# Fitting a helical minibinder to a DinB-like protein

The target, a DinB-like domain-containing protein from Dyadobacter, poses a mixed chemical problem. Its helices and loops present greasy side chains alongside acidic groups and exposed backbone. A binder must cover the nonpolar surface without stranding polar atoms that would otherwise bond to water.

Target sequence: MDRTQLLDALDQTERDFSTLLAAFQPAQVNVVPFEGSWTAGQVAEHILMAESGIPETLLGSTTETQRPVGQYVPVIESIFLDFSAKYEAPEFIIPSDGPHNQQELLEAFTAERAEIRRIAAEEDLSLTCTDFEFPQIALLTRWEWLQFVLCHSIRHTRQLRNIFEKVTAQEEAL

Starting binder, 74 residues: SSMSAEFRKYQATFREAFKLRRRMRRIEERIEDLRENGGGAADEEIIAILQEMLKPLRKRYRALQKILEKFLFQ

Predicted complex (target, then binder):
């Protein structure tokens, strides 16, 4: 994958999540689709939360990378893209103050992704970011942090799609 | 417009960890410089002082990392 392919992937993952979130009726964004599940609003807030520190991390202090630039990409992929994991049930780590507003979430997500995309287009992606360590892994390169953004949002878009299918099935049964 | 209390807790934890990592890095870089450009007994005494300063910072940093892990591995 090169920079152009990375930018296309950022655009695609942004579009995929935004289009799916926008497909919910506003009231459906706060519906729990089954016991133990997050709502669509909670999923969107979680992505916003996880991505909120990325621009500052990418634009922070850097150093020359002393290892392969993408060394930890397979680890990141294994964490987020292994959908065979038995823990597909949502984890209620922290309840949100809900209810969530669909339009506010869409606008915040789009704005955050625009900033991440600008950095991805303009900066040297081979450098190691030294101000924030990915827990349990390492100080990551800009490239690896952007791969985290891709993989994390792919996982949660799949989760959001499952929620959408459940909410839609409930509506049809009425 | 208002973010949840949990979102704000994440942001505050992230920002503290970010600032703490920068402070630890400055101390670590000074230790590294003393080892490369010095090596006398006085320099080893300064290194020991800097290492003692790092201990509580590392402990706090590890605690913050455990909190952030819960958010990032979802």
């Amino acid at each position: 994958m090169d920079r152009t392919q990375l930018l296309d992937a950022l655009d695609q993952t942004e579009r995929d999540f935004s289009t799916l979130l926008a497909a919910f009726q506003p009231a459906q964004v706060n519906v729990v689709p089954f016991e133990g599940s997050w709502t669509a609003g909670q999923v969107a807030e979680h992505i916003l939360m996880a991505e909120s520190g990325i621009p500052e991390t990418l634009l922070g202090s850097t150093t020359e990378t002393q290892r392969p630039v993408g060394q930890y990409v397979p680890v990141i992929e294994s964490i987020f893209l292994d959908f065979s994991a038995k823990y597909e049930a949502p984890e209620f780590i922290i309840p949100s103050d809900g209810p969530h507003n669909q339009q506010e979430l869409l606008e915040a997500f789009t704005a955050e992704r625009a900033e991440i995309r600008r950095i991805a287009a303009e900066e040297d992606l081979s450098l190691t970011c030294t101000d924030f360590e990915f827990p349990q892994i390492a100080l990551l390169t800009r490239w690896e942090w952007l791969q985290f953004v891709l993989c994390h949002s792919i996982r949660h878009t799949r989760q959001l799609r499952n929620i959408f299918e459940k909410v839609t099935a409930q509506e049809e049964a009425l | 417009s208002s973010m949840s209390a949990e979102f704000r807790k994440y942001q505050a934890t992230f920002r503290e960890a970010f600032k703490l990592r920068r402070r630890m890095r400055r101390i670590e870089e000074r230790i590294e410089d003393l080892r490369e450009n010095g090596g006398g007994a006085a320099d080893e005494e300064i290194i020991a002082i800097l290492q003692e300063m790092l201990k509580p910072l590392r402990k706090r940093y590890r605690a913050l990392q455990k909190i952030l892990e819960k958010f990032l591995f979802q």

Every structure here is computed, and every gain, loss or tie is an estimate rather than a measurement. Each candidate adds mutations to the baseline, the best design so far.

## Candidate 1: Q65I

Q65, on the binder's second helix, hydrogen-bonds to the backbone of target E133 and touches P135. Isoleucine here is predicted to weaken binding. It lies against target F132 and P135 but cannot form the hydrogen bond, which the extra nonpolar contact apparently fails to repay.

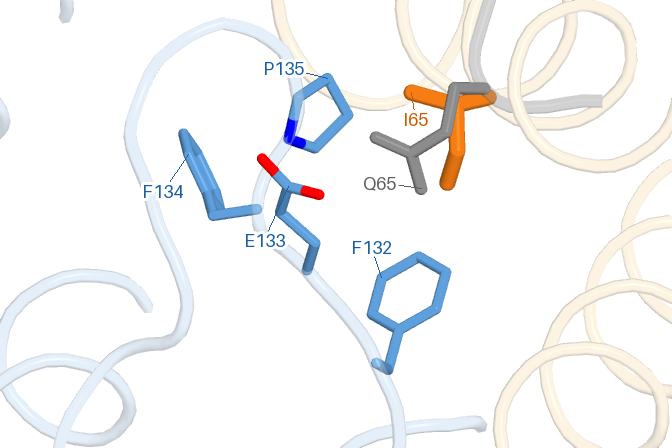
Q65I beside target F132, E133 and P135, with the old side chain gray, the new one orange and target residues blue. Each close-up shows one of several predicted models, with close polar atoms joined by dashes; the description keeps to bonds found in a majority of the models.

## Candidate 2: F73L

Near the end of the same helix, F73 rests on target I79, F134 and Q136. The swap is predicted to strengthen binding and becomes the baseline. Leucine keeps target I79 and F134, while binder A17 gains contact with target F132. A smaller hydrophobe may let the helices settle more comfortably.

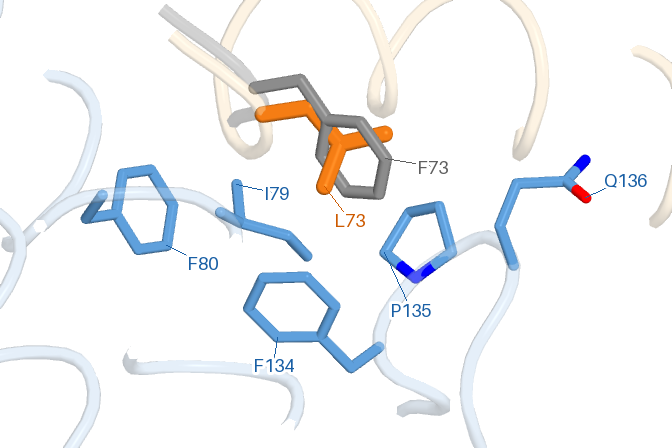
F73L with target I79, F134 and Q136.

## Candidate 3: R22K

R22, on the binder's first helix, forms a salt bridge with target D131. Predicted binding is essentially unchanged, so arginine stays. Lysine makes the same bridge, suggesting that either positive side chain serves.

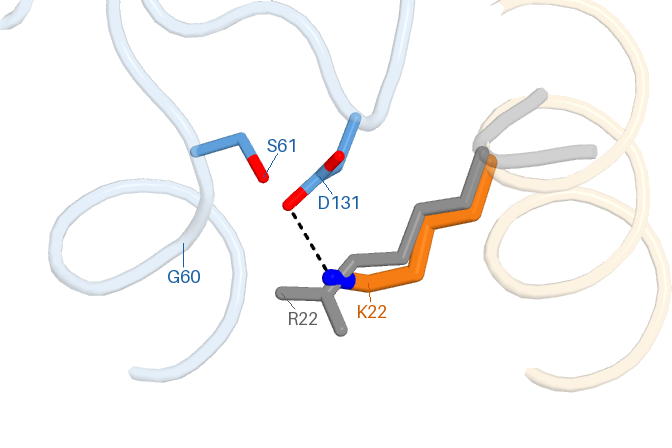
R22K near target D131.

## Candidate 4: F18V, I46E, Q65N

Binder F18 touches target E56 and D131, Q65 bonds to the target's E133 backbone, and binder I46 has no stable contact. Together the mutations are predicted to strengthen binding, and all are carried forward.

V18 touches only target D131, N65 preserves the hydrogen bond, and E46 stays off the interface. Removing a greasy ring from between acidic residues might help, but no single mutation can be credited.

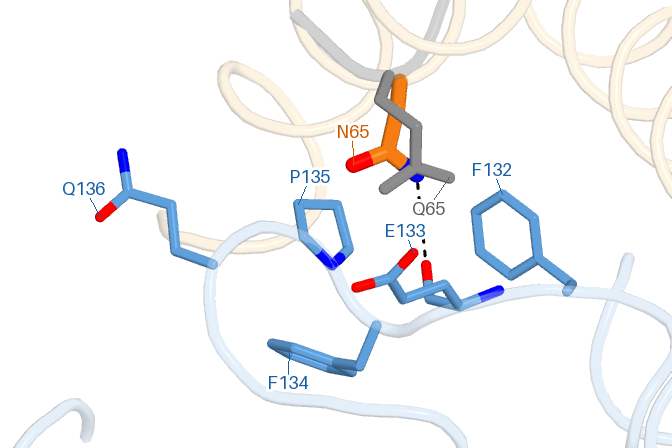
Q65N beside target E133 and P135.

## Candidate 5: R22E, Y61F, F71I

In the baseline, R22 pairs with target D131, Y61 hydrogen-bonds to the target's E133 backbone, and F71 covers target M49 and I93. This combination is predicted to weaken binding sharply.

I71 keeps its neighbors and adds target A50, but E22 and F61 both disengage. Placing an acid near D131 and deleting the tyrosine hydroxyl are plausible causes, even though binder R25 takes over the salt bridge.

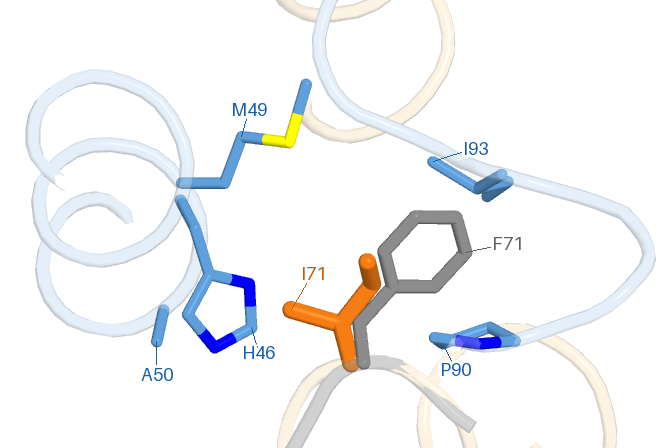
F71I among target M49, A50 and I93.

## Candidate 6: E6P, F7Y, F14M

Along the first helix, E6 grazes target M49 and I94, F7 sits against target E45, L48, M49 and S52, and F14 covers target G53 and F132. A large loss of binding is predicted.

P6 touches target I94 and S96, Y7 bonds to S52 but leaves E45, and M14 leaves G53. Proline may disturb the helix, and methionine probably covers this flat patch less well than a ring.

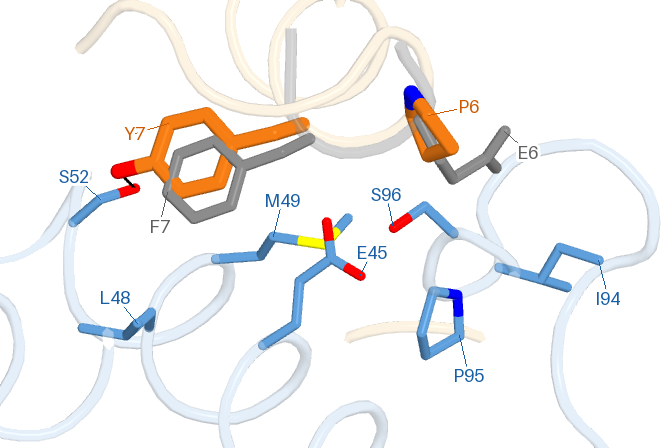
F7Y and E6P with target E45, M49, S52 and I94.

## Candidate 7: F14E, R21E, L68M

Binder F14 and L68 both touch target F132, while R21 lies against target D131. The mutations are predicted to weaken binding greatly, and no reliable bound arrangement emerges, so new contacts cannot be read. Putting carboxylates beside an aromatic ring and an aspartate is a likely problem.

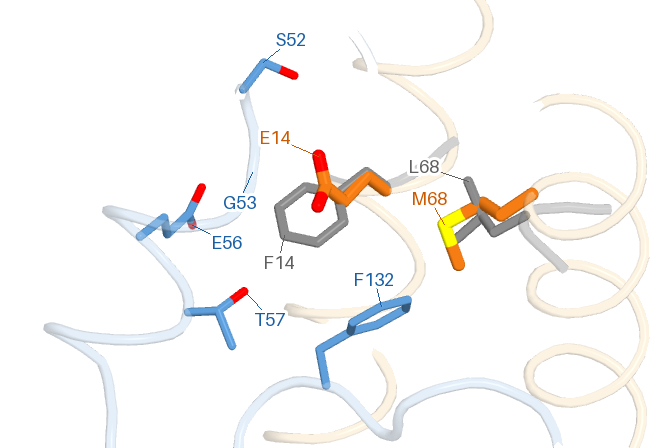
F14E and L68M, overlaid on the earlier design's pose, near target G53 and F132.

## Candidate 8: R25Y, A41G, N65Q

R25 touches target T130, A41 has no lasting target contact, and N65 bonds to the target's E133 backbone. Predicted binding holds level, and the baseline stands. Y25 still meets T130, G41 stays uninvolved, and Q65 keeps the bond, consistent with either amide suiting position 65.

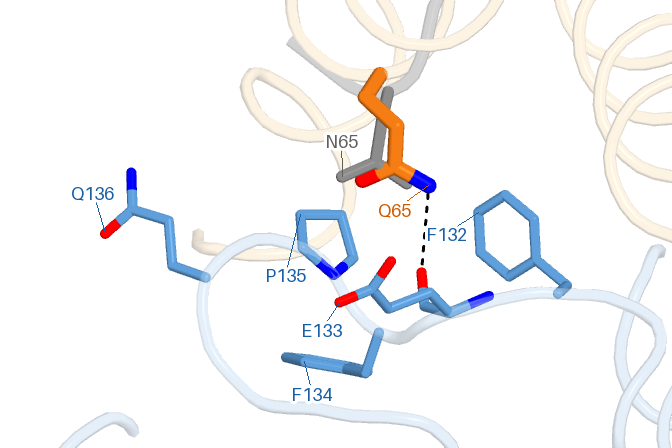
N65Q next to target E133 and P135.

## Candidate 9: R22K, Y61I, N65Q

Binder R22 pairs with target D131, while Y61 and N65 both bond to the target's E133 backbone. The set is predicted to leave binding about the same and is not adopted.

K22 and Q65 keep their polar links, but I61 loses contact. A new salt bridge from binder R21 to target E133 may compensate. The Y61 hydrogen bond therefore looks dispensable in this setting.

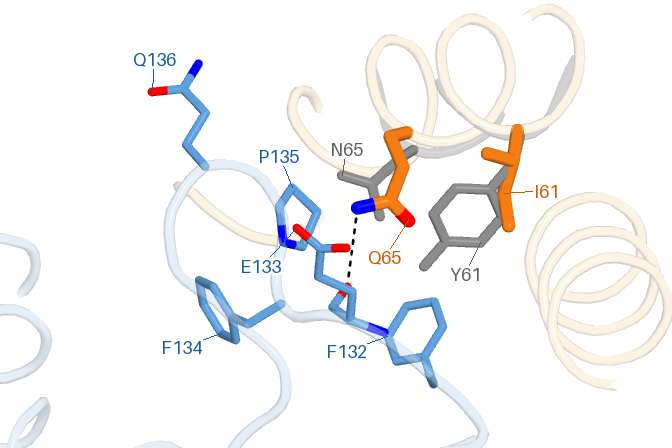
N65Q and Y61I along the target loop from F132 to Q136.

## Candidate 10: V18Q, R25Y, F71Y

V18 touches target D131, R25 touches target T130, and F71 lies on target M49 and I93. These mutations are predicted to strengthen binding, giving a new baseline.

Q18 hydrogen-bonds to target T57 and touches F132, Y25 extends to target L139, and Y71 adds a bond from its backbone to target H46. Binder R21 also engages target F132 and E133. R25Y brought no gain in candidate 8, so the benefit may depend on its companions.

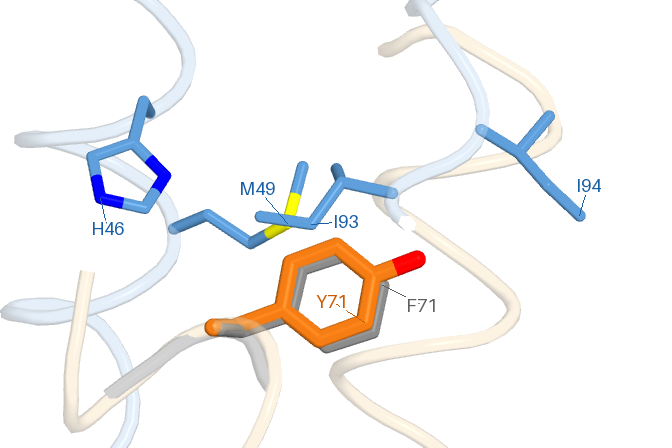
F71Y with target H46, M49 and I93.

## Candidate 11: Y10K, A17L, Y71H

Binder Y10 and Y71 both lean on target M49, with Y71 also reaching H46 and I93. A17 touches target F132. Here the prediction is much weaker binding.

K10 bonds to the target's M49 backbone, but H71 retains only M49. L17 touches target F132 while binder Q18 and R21 lose it. Leucine may crowd its neighbors, and the more polar replacements may cover methionine poorly.

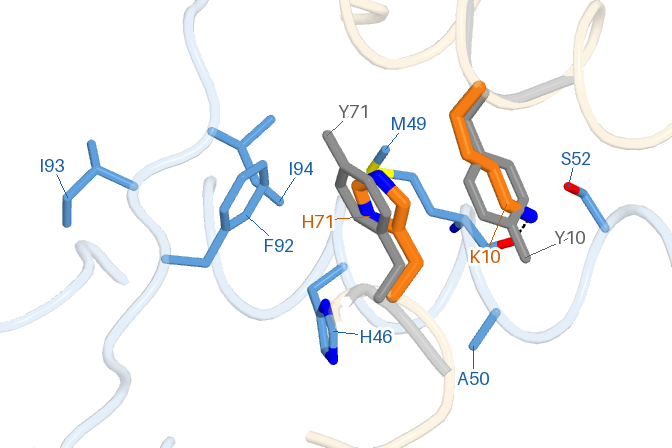
Y71H and Y10K around target H46, M49 and I93.

## Candidate 12: Y10M, R15K, Q18L

Y10 contacts target M49, R15 only brushes target E56, and Q18 engages target T57 and F132. The trio is predicted to weaken binding.

M10 keeps its partner, K15 bridges to target E56, and L18 touches target E56, D131 and F132. However, the T57 hydrogen bond and binder R21's bridge to target E133 disappear, and these losses may outweigh the additions.

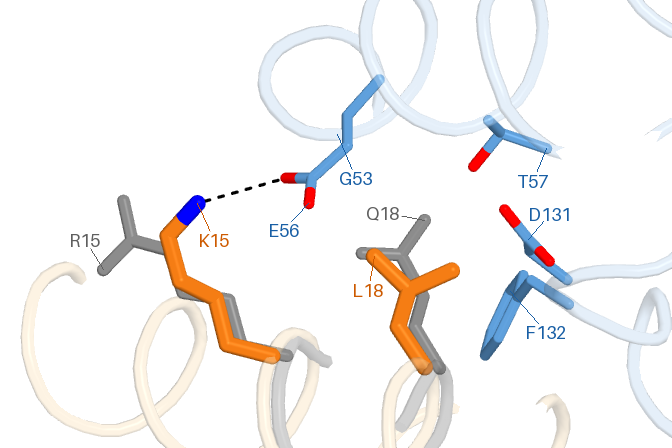
Q18L and R15K near target E56, T57, D131 and F132.

## Candidate 13: Q18V, N65Q, Y71F

Binder Q18, N65 and Y71 hydrogen-bond to target T57, E133 and H46, respectively. Restoring these earlier residues is predicted to weaken binding.

Q65 and F71 preserve their bonds, although F71 leaves target I93. V18 gives up target T57 and F132 for D131, and binder R21 again loses its bridge to target E133. The shared losses with candidate 12 point toward glutamine at position 18, without isolating it.

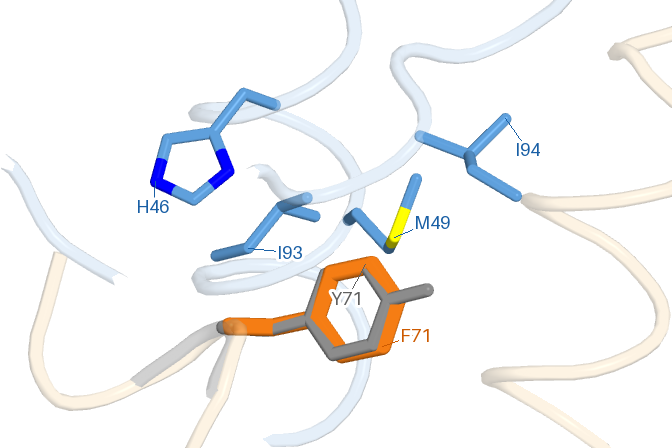
Y71F beside target H46, M49 and I93.

## Candidate 14: F14W, Y71W, L73A

F14 covers target G53 and F132, Y71 meets target H46, M49 and I93, and L73 rests on target F134 and Q136. Binding is predicted to fall steeply.

W14 gains hydrogen bonds to target G53 and T57 and reaches I54 and W145. Yet W71 loses the bond to target H46, and A73 scarcely reaches target I79 and F80. Shrinking leucine probably leaves a gap, and the larger rings may strain the fit.

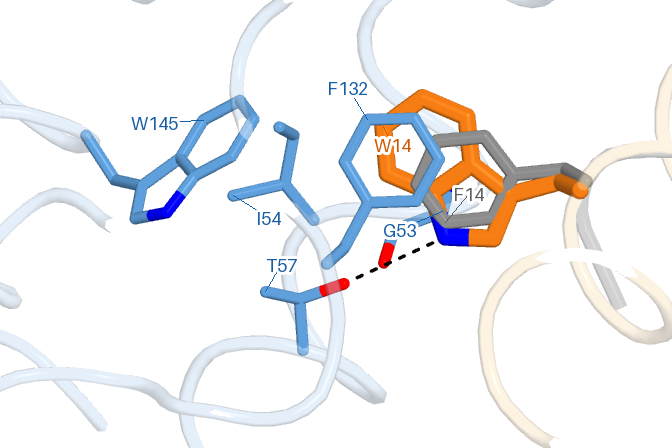
F14W among target G53, I54, T57, F132 and W145.

## Candidate 15: F14Y, L72A, L73I

Binder L72 nestles among target A50, F132, F134, P135 and F148. F14 also touches target F132, and L73 touches target F134. Far weaker binding is predicted, with no trustworthy model of the complex. Emptying the hydrophobic pocket around position 72 is a reasonable suspect, though the other mutations may contribute.

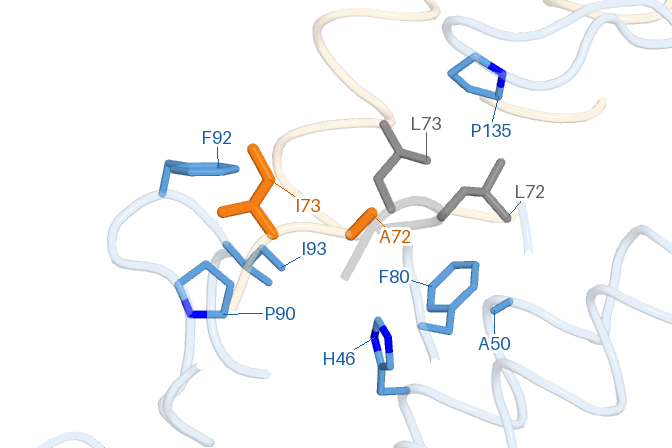
L72A and L73I, superimposed on the earlier design's pose, near target A50, F80 and P135.

## Candidate 16: F7Y, N65Y, L72F

F7 lies on the target helix from E45 to S52, N65 bonds to the target's E133 backbone, and L72 fills the pocket beside target F148. The changes are predicted to weaken binding.

Y7 leaves target S52, Y65 keeps the backbone bond, and F72 trades target A50 for W145. Binder Q18 and R21 lose target F132, suggesting that added bulk shifts the packing.

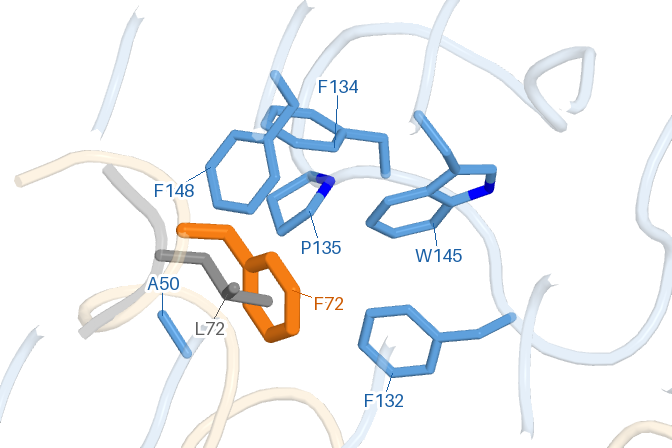
L72F amid target A50, F132, F134, W145 and F148.

## Candidate 17: Y71M

Y71 covers target M49 and I93 and bonds through its backbone to target H46. Methionine is predicted to bind about equally well, so tyrosine remains. M71 loses the bond but touches all those residues plus target I94. A flexible hydrophobe can apparently stand in for the ring.

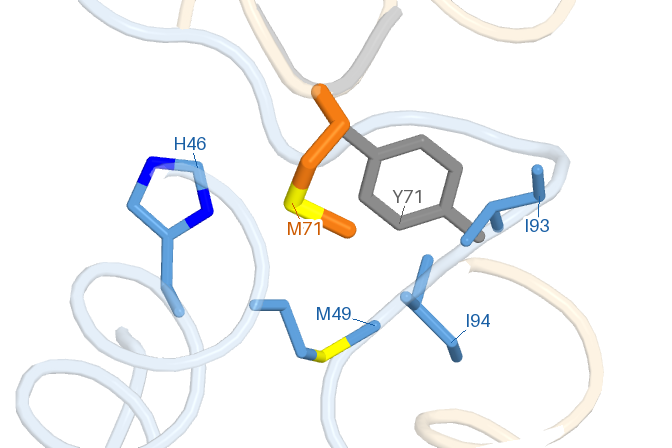
Y71M with target H46, M49, I93 and I94.

## Candidate 18: E6D, Y10E, Y61F

E6 touches target I94 and S96, Y10 rests on target M49, and Y61 bonds to the target's E133 backbone. This set is predicted to weaken binding substantially.

D6 makes only glancing contact, E10 puts a charge against target M49, and both F61 and binder N65 lack their bonds to target E133. Poorer nonpolar cover and lost backbone bonds probably combine.

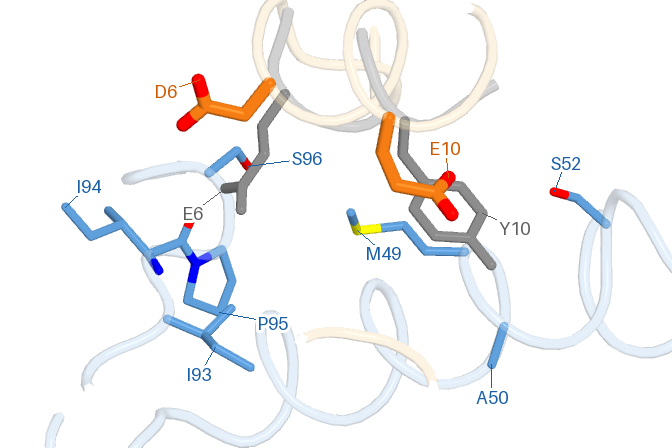
E6D and Y10E near target M49, I94 and S96.

## What this target wants

The best design is candidate 10, which differs from the start by F18Q, R25Y, I46E, Q65N, F71Y and F73L. Its interface is confidently modelled, and it is predicted to bind far more strongly than the starting binder.

Final sequence: SSMSAEFRKYQATFREAQKLRRRMYRIEERIEDLRENGGGAADEEEIAILQEMLKPLRKRYRALNKILEKYLLQ

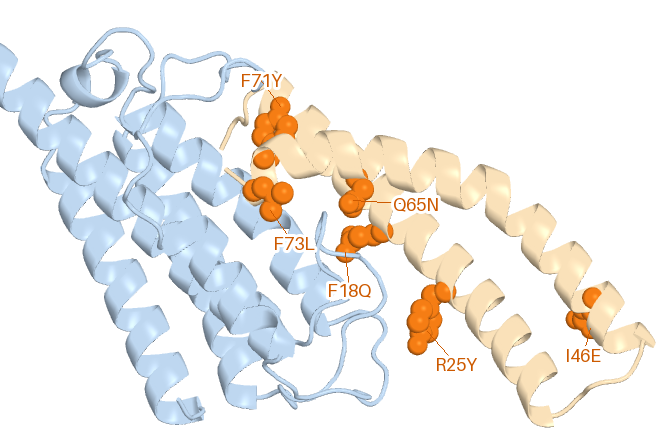
The final complex, with the target pale blue, the binder pale orange and the mutated side chains as orange spheres.

The predictions favor a hydrophobic center: binder F7, Y10 and Y71 around target M49, F14 and L68 against target F132, and leucines at 72 and 73 near target F134. Single mutations support leucine over phenylalanine at 73, and either tyrosine or methionine at 71.

Around that center, they favor an amide at binder position 65 for the target's E133 backbone, glutamine at 18 for target T57, and positive side chains at 21 and 22 for target E133 and D131.

They argue against isoleucine at binder position 65 and, on the less certain evidence of combined mutations, against acids at 10, 14, 21 or 22, alanine at 72 or 73, and extra bulk around target F132. Added contacts alone do not ensure stronger predicted binding, especially when existing polar links are lost.